Fitting a Helical Minibinder to an NlpC/P60 Domain

A protein surface rich in serine, asparagine and arginine poses a chemical problem. Its polar groups are already well served by water, and a binder that covers them must offer partners at the right distances and angles. The site considered here, on an NlpC/P60 domain-containing protein from Portibacter, is such a surface. It includes a loop bearing S109 and S110, a strand bearing R87, I88 and N89, and the aromatic residues Y28 and Y123.

Target sequence: MESDTERSDRQKRKRIIKTAQKYIGTKYRTGGKTPRGFDCSGFSSYVFSKNNIKLGANSSSQSLQGHPVKIKDLQPGDLIFFGSKKRINHVGIVTKQSRKELRMIHASSSRGIIEEDITNSSYWQKRIVGGRRVI

Starting binder sequence: ESLETLIARMAILIKNIIEIIYMLIVAMRKLDESEDEEEAEELRQKIDNLFNALEYNIGELIHVAKEYRAEARRERARQ

Here is the predicted structure of the unmutated complex.
């Protein structure tokens, strides 16, 4: 049986995803923080601010907020971070995690705001640094 | 994804990289000239963020170039 807290969290997660999806197709812009153009951390920051959650100004600071979450335990609305071992350089908002599928919505530098399946992307999989729950 | 789309994506990435490099040069000169520690710290953070953006854009450019090569091979095989 779902508790009141669990239902509230699920509803908040759905609202965050709905907010993020509103901006699919918006252009990528280095340093961008508004619907006139986003970079990766500007997009996550904007979406979460619309849902009363303040995130850090860049992906590195965002990667230290909230609680760490193992990739297999990610839920819609969690943040997923990418980069090298020394440097976080990208962040996405998880939209789905299951045994078969890991999806995110993020600011792609060549495609703007998109939602994509990264389950079988060797590029993204090799670059996963970790996940964070700020909800 | 078509060869045309992949070329367009590479062009966008090259433009982004050039812009980031220019922004880095400007920010580093401003840091060298800064007499205000608060301003200097803001510039250091900006420079770090620009290096992150540069690394991401370069990585994506290499990735898209590899996708272009793979798609070009598939196109030739269909002829």
């Amino acid at each position: 049986m779902e508790s009141d807290t669990e239902r509230s969290d699920r509803q908040k997660r759905k609202r965050i995803i709905k907010t993020a999806q509103k901006y699919i197709g918006t252009k990528y812009r280095t340093g961008g923080k508004t619907p006139r153009g986003f970079d990766c951390s500007g997009f996550s920051s904007y979406v979460f601010s619309k849902n009363n959650i303040k995130l850090g100004a860049n992906s590195s600071s965002q990667s230290l907020q909230g609680h760490p979450v193992k990739i297999k335990d990610l839920q819609p609305g969690d943040l997923i971070f990418f980069g090298s071992k020394k440097r976080i350089n990208h962040v996405g908002i998880v939209t789905k995690q299951s045994r078969k599928e890991l999806r995110m919505i993020h600011a792609s530098s060549s495609r703007g705001i998109i939602e994509e399946d990264i389950t079988n992307s060797s590029y993204w999989q090799k670059r996963i640094v970790g996940g964070r729950r700020v909800i | 994804e078509s060869l045309e789309t992949l070329i367009a994506r590479m062009a966008i990435l090259i433009k982004n990289i050039i812009e980031i490099i220019y922004m880095l040069i400007v920010a580093m000169r401003k840091l060298d000239e800064s007499e205000d520690e608060e301003e200097a710290e803001e510039l250091r953070q900006k420079i770090d963020n620009l290096f992150n953006a540069l690394e991401y854009n370069i990585g994506e450019l290499i990735h898209v170039a590899k996708e272009y090569r793979a798609e070009a091979r598939r196109e030739r095989a269909r002829q």

The binder has 79 residues and meets the target with two helices. Every structure and effect described here comes from computational prediction, and none has been measured. Each mutant is compared with the reference, meaning the best design so far. Swaps are always made in the binder, and residues of the other chain are marked as the target's.

The first mutant swaps N to D at position 52, in the second helix. N52 lies against target R87 and N89, and hydrogen bonds to R87 and the backbone of target I88. The swap is predicted to be harmless but brings no gain, so the starting design remains the reference. D52 forms a salt bridge with R87, while the bond to I88 disappears, as does one from binder E55 to target N89. The new charge pair probably just offsets these losses.

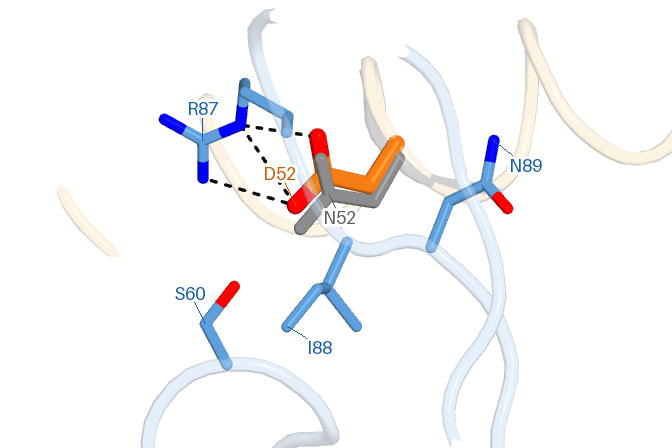
N to D at position 52 near target R87, I88 and N89, with the old side chain gray, the new one orange and target residues blue. The close-ups each come from a single predicted structure, whose polar contacts are dashed; some don't hold up in repeat predictions, and the text doesn't count them.

In the first helix, I20 rests against target T30. A mutant with I to R at position 20 is computed to be strongly unfavorable and is set aside. R20 hydrogen bonds to target Y28 and T30, and other contacts appear nearby, although binder Y56 loses touch with Y28. The added bonds do not explain the result. One possibility is that confining a long, charged side chain here costs more than they repay.

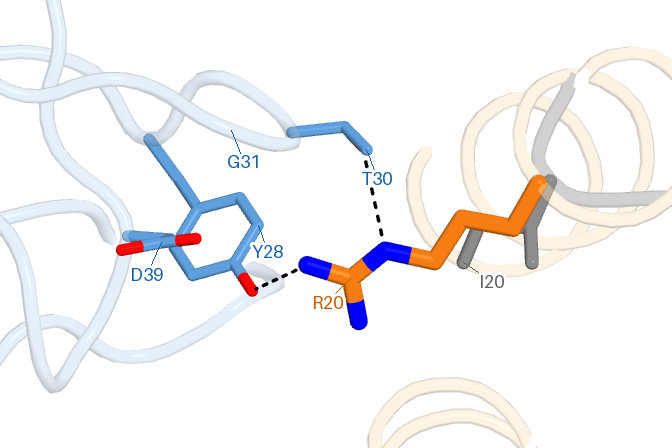
I to R at position 20, with target Y28, T30, G31 and D39.

A turn earlier in that helix, N16 hydrogen bonds to the backbone of target S109. With N to H at position 16, predicted affinity increases, and this mutant becomes the reference. H16 keeps the backbone bond, adds one to the serine side chain, and lies against both S109 and target Y28. Binder N57 also gains a bond to S109. The imidazole ring seems to suit this spot because it combines polar nitrogens with a flat surface for packing.

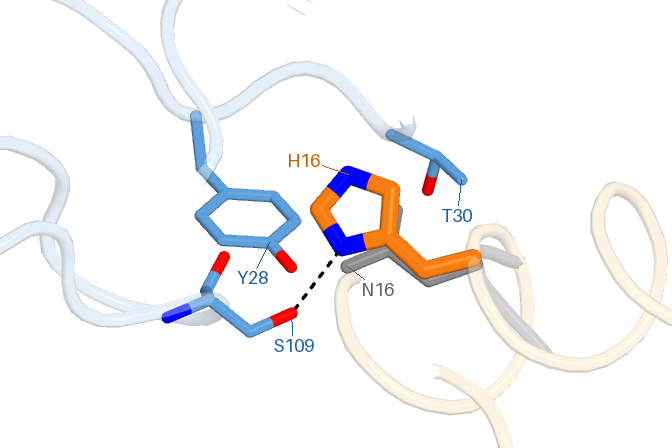
N to H at position 16, with target Y28, T30 and S109.

The next mutant changes L to Y at position 13, where the leucine covers target S109 and S110. This is predicted to be very harmful, and the leucine stays. The model can no longer place the binder reliably, so there are no new contacts to read. A long, rigid ring may simply not fit so close to the loop.

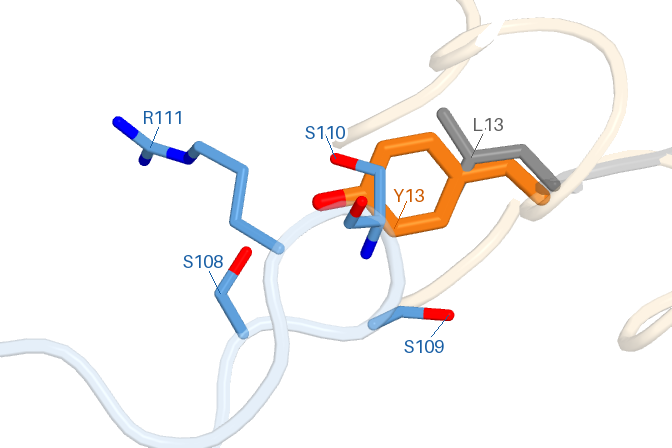
L to Y at position 13, overlaid on the reference pose beside target S108 through R111.

Another mutant takes N to F at position 52, replacing the amide that bonds to target R87 and the I88 backbone. Predicted affinity decreases sharply, and the swap is dropped. F52 still touches target N89 but cannot make those bonds, and binder E55 loses a bond to target S84. Since aspartate is tolerated, the position appears to need a small polar group.

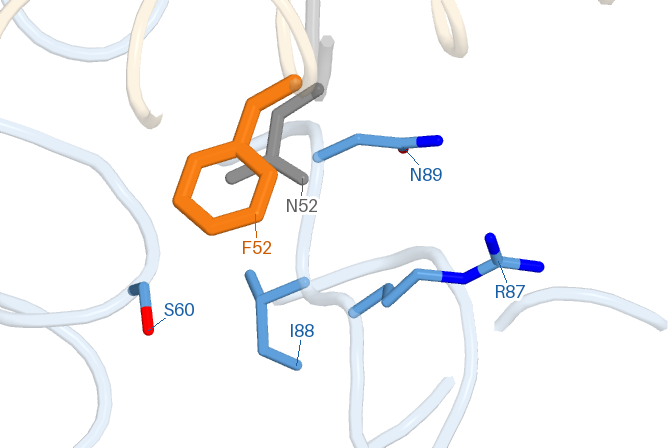
N to F at position 52, with target S60, R87, I88 and N89.

A double mutant combines L to M at position 13 with E to K at position 55. In the reference, L13 contacts the target's serine loop, while E55 hydrogen bonds to target S84 and N89 and lies against R87. The pair is computed to be highly unfavorable and is rejected. No dependable binding arrangement emerges. A charge reversal beside an arginine is a natural suspect, but this mutant cannot separate the two swaps.

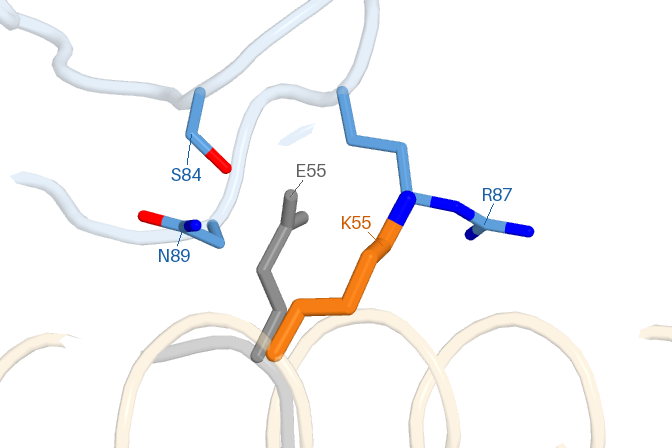
E to K at position 55, overlaid on the reference pose near target S84, R87 and N89.

D48, in the second helix, forms a salt bridge with target R87. Swapping D to S at position 48 leaves predicted affinity essentially unchanged, and the reference keeps its aspartate. S48 makes no persistent contact with the target. The bridge seems to be worth little, as is often true of charge pairs that compete with water.

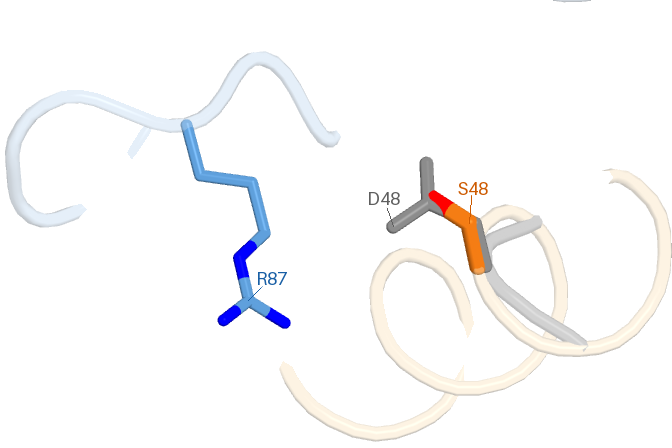
D to S at position 48, with target R87.

The following mutant has E to R at position 55, in place of the carboxylate that bonds to target S84 and N89. The swap is predicted to be severely harmful and is not kept. The binder's placement becomes uncertain. Arginine cannot accept hydrogen bonds as glutamate does, and it is probably repelled by target R87 and the nearby K85 and K86.

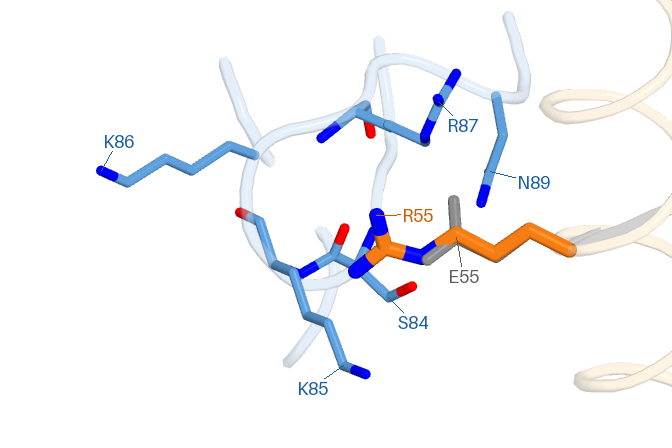
E to R at position 55, overlaid on the reference pose with target S84, K85, K86, R87 and N89.

Next, E to K at position 55 is paired with E to W at position 60. Binder E55 faces target S84, R87 and N89. Binder E60 hydrogen bonds to target S108, S110 and the S109 backbone, and through its own backbone to target Y123. Predicted affinity decreases steeply, and neither swap is retained. The model finds no convincing complex. Both swaps remove a well-connected carboxylate, so either could be responsible.

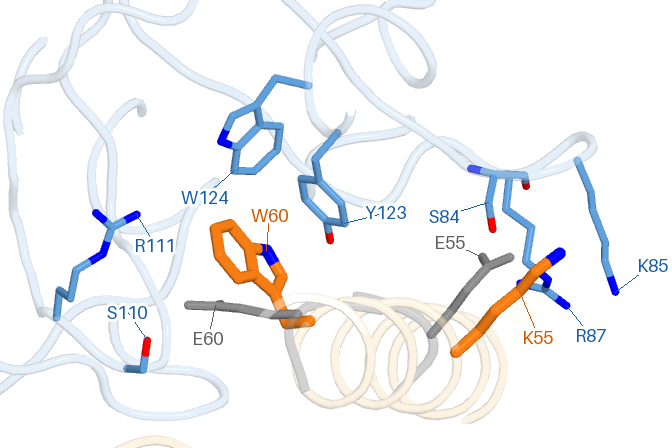
E to W at position 60 and E to K at position 55, overlaid on the reference pose with target S84, R87, S110 and Y123.

A single swap, E to N at position 60, replaces that same partner of the target's serine loop. It is computed to be very unfavorable, and E60 remains. Again the binder has no reliable position. Asparagine is polar, but it is shorter and uncharged, which suggests that the loop's hydroxyl and backbone groups need the reach or the charge of glutamate.

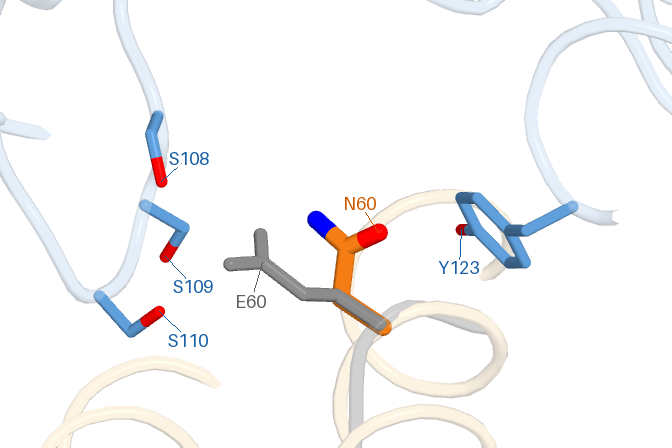
E to N at position 60, overlaid on the reference pose with target S108, S109, S110 and Y123.

Binder N57 hydrogen bonds to target S109 from the second helix. Changing N to Q at position 57 is predicted to be harmful, so the reference stands. Q57 touches S109 without bonding to it. Binder E60 gains a bond to the serine, but H16 loses both its packing there and its bond to the side chain. The extra methylene probably disturbs a closely fitted group of residues.

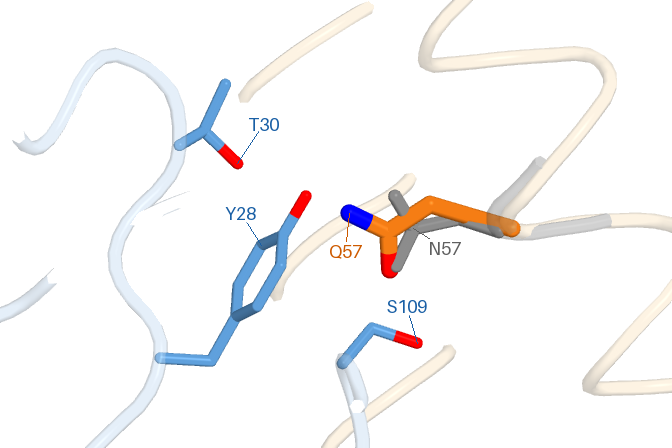
N to Q at position 57, with target Y28, T30 and S109.

The next mutant carries I to Q at position 20 and H to R at position 63. I20 contacts target T30, and H63 lies against target Y123. Together the swaps bring a large decrease in predicted affinity, and both are discarded. The complex is too uncertain to inspect. A polar side chain at 20 may be at fault, in keeping with the arginine mutant, but the loss of the histidine ring could matter as well.

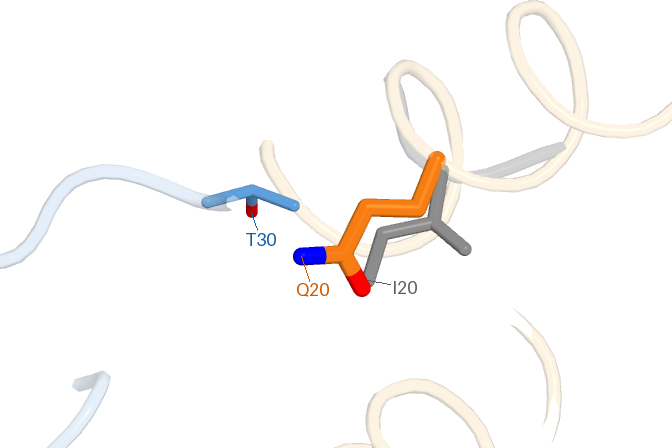
I to Q at position 20, overlaid on the reference pose beside target T30.

Now E to K at position 55 is made alone, at the residue that meets target S84, R87 and N89. It is computed to be strongly unfavorable and is rejected, with no trustworthy placement of the binder. This swap is therefore enough to account for both double mutants that contain it, and those reveal little about M13 or W60. Lysine and arginine behave alike, consistent with this basic patch preferring an acidic partner.

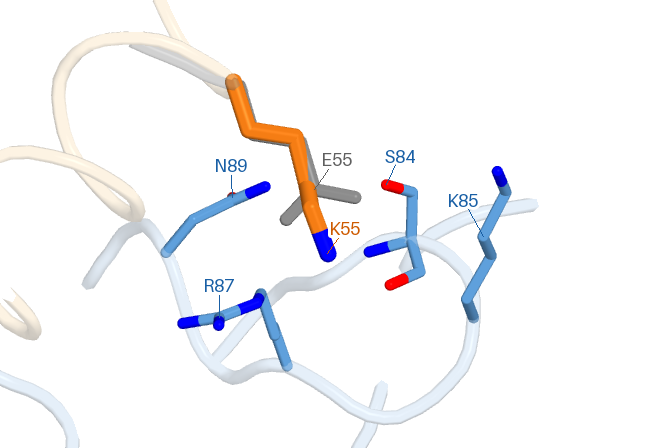
E to K at position 55 alone, overlaid on the reference pose with target S84, K85, R87 and N89.

Binder Y56 sits among target Y28, N89, H90 and S109 and hydrogen bonds to the S109 backbone. A mutant with Y to D at position 56 is predicted to be extremely harmful, and the tyrosine is retained. The model cannot settle on a bound arrangement. Aspartate would probably leave a cavity and bury a charge where the ring links several segments of the target.

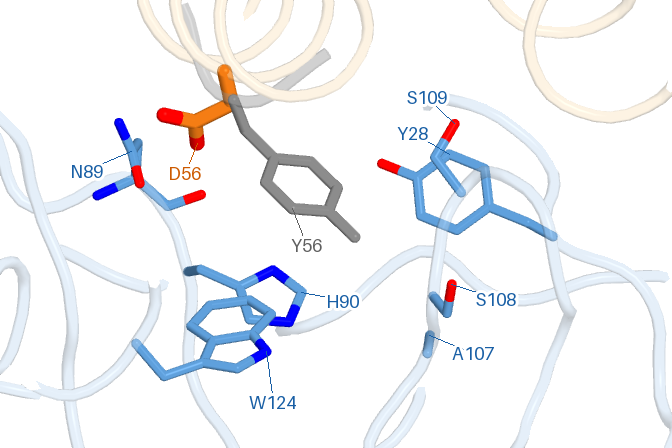
Y to D at position 56, overlaid on the reference pose with target Y28, N89, H90, S109 and W124.

Two marginal residues change in the next mutant, I to H at position 12 and G to V at position 59. I12 only grazes target S109 and S110, and G59 only grazes target Y123. Predicted affinity decreases greatly, and the reference is unchanged. H12 remains marginal, while V59 presses against target Y123 and R127. Meanwhile binder N49 loses its bond to target N58, Y56 its contact with target Y28, and E60 its backbone bond to Y123. Valine may wedge the helix away, although the histidine cannot be excluded as a cause.

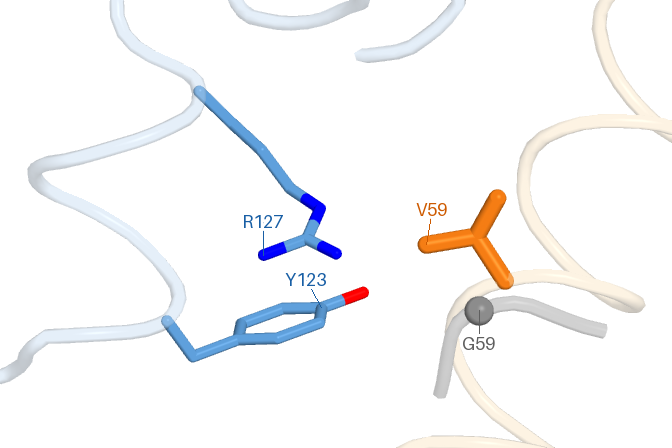
G to V at position 59, with target Y123 and R127.

Another pair is Y to G at position 22 and F to Y at position 51. Y22 has no lasting contact with the target, and F51 just brushes target R87. The combination is predicted to be helpful and becomes the new reference, with H16 carried along. G22 remains out of contact, whereas Y51 now lies against R87. An electron-rich phenol ring is a good neighbor for arginine and may explain the gain, but neither swap is tested alone.

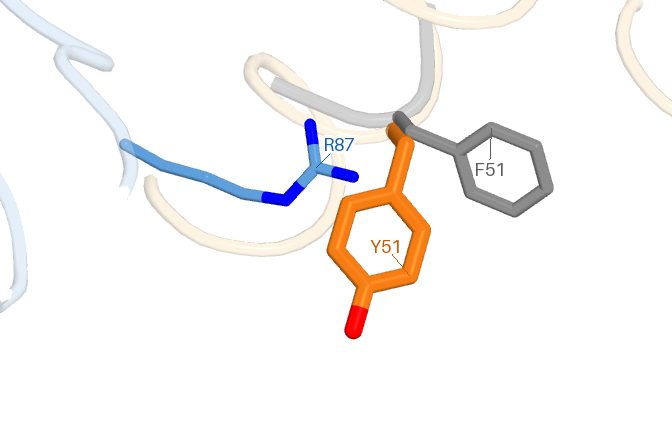
F to Y at position 51, with target R87.

On this reference, E to N at position 19 is combined with I to T at position 20. E19 makes no regular target contact, and I20 rests against target T30. The mutant is computed to be unfavorable and is not adopted. N19 and T20 each only skim T30, and binder H16 loses a bond to target S109. Weaker packing from the smaller, more polar threonine is a plausible cause, though the two swaps are not separated.

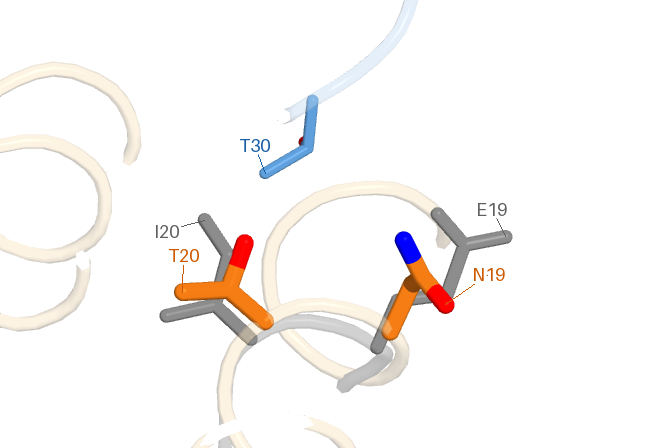
I to T at position 20 and E to N at position 19, with target T30.

The next mutant joins A to R at position 8 with N to D at position 52. A8 stands clear of the target, while N52 bonds to target R87 and the I88 backbone. The pair is predicted to be harmless, with no advantage over the reference, and is left out. R8 finds no steady partner on the target. D52 forms a salt bridge with R87 but lacks the I88 bond, and binder D48 loses its own bridge. The arginine appears merely to trade one carboxylate for another.

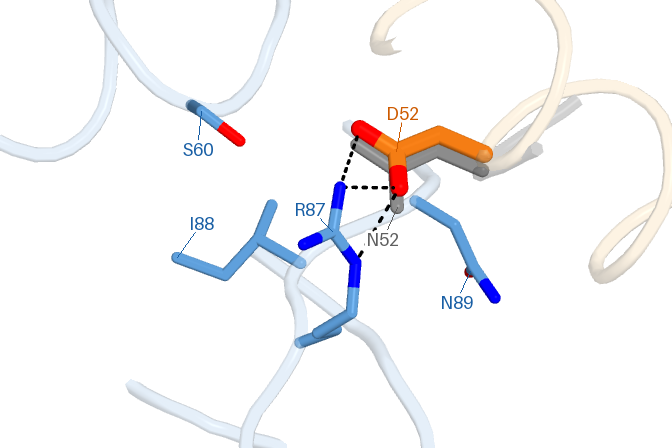
N to D at position 52 in the double mutant, with target S60, R87, I88 and N89.

The swap of N to Q at position 57 is also made on this reference, where N57 still bonds to target S109. Predicted affinity decreases, and the asparagine stays. This time Q57 hydrogen bonds to both S109 and target Y28, while binder E60 loses a bond to target Y123. The details differ between the two backgrounds, but in each the longer amide seems to fit at a neighbor's expense.

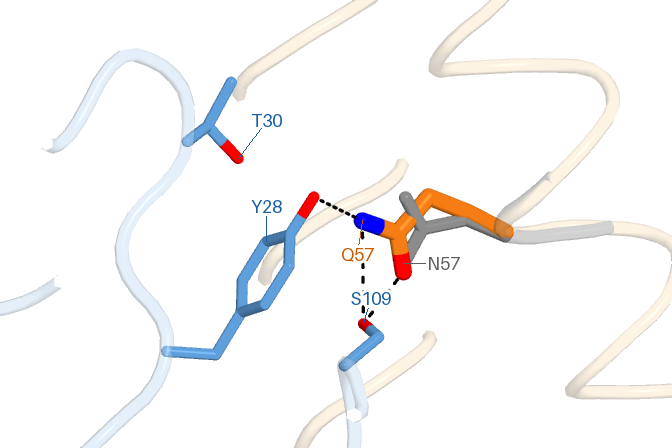
N to Q at position 57 on the updated reference, with target Y28, T30 and S109.

The best design overall carries N to H at position 16, Y to G at position 22 and F to Y at position 51. It is predicted to bind better than the starting design, and its interface is modelled with confidence.

Final binder sequence: ESLETLIARMAILIKHIIEIIGMLIVAMRKLDESEDEEEAEELRQKIDNLYNALEYNIGELIHVAKEYRAEARRERARQ

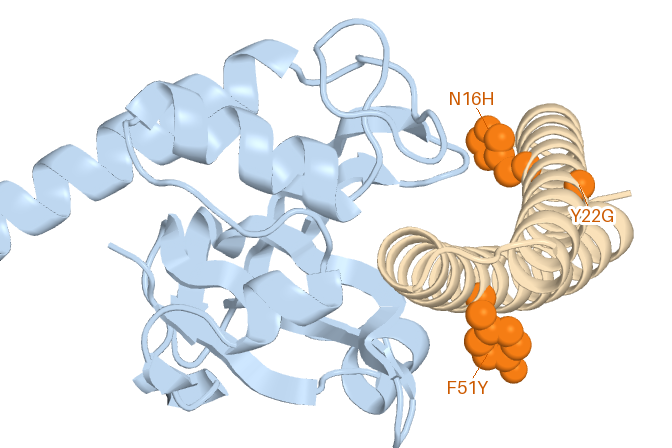
The whole final complex, with the target pale blue, the binder pale orange and the side chains that differ from the start as orange spheres.

The predictions favor a binder that surrounds the target's S109 loop with closely fitted side chains: leucine at 13, histidine at 16, the short amide of asparagine at 57 and glutamate at 60, which also reaches target Y123. Tyrosine at 56 spans the gap from that loop to target Y28, N89 and H90. Along the target's R87 strand, they favor glutamate at 55 and a small polar residue, asparagine or aspartate, at 52. Tyrosine at 51 is favored in company with glycine at 22, while the salt bridge from 48 is dispensable. Against target T30, nonpolar isoleucine at 20 fares better than any mutant with a polar replacement.

The predictions disfavor positive charge at 20 or 55, large aromatic rings at 13 or 52, aspartate in place of the ring at 56, a longer amide at 57 and a shorter, neutral side chain at 60. Added bulk at 59 is also suspect. On this polar surface, an extra hydrogen bond or salt bridge is no guarantee of higher predicted affinity, and a new contact is most promising when it leaves its neighbors' contacts intact.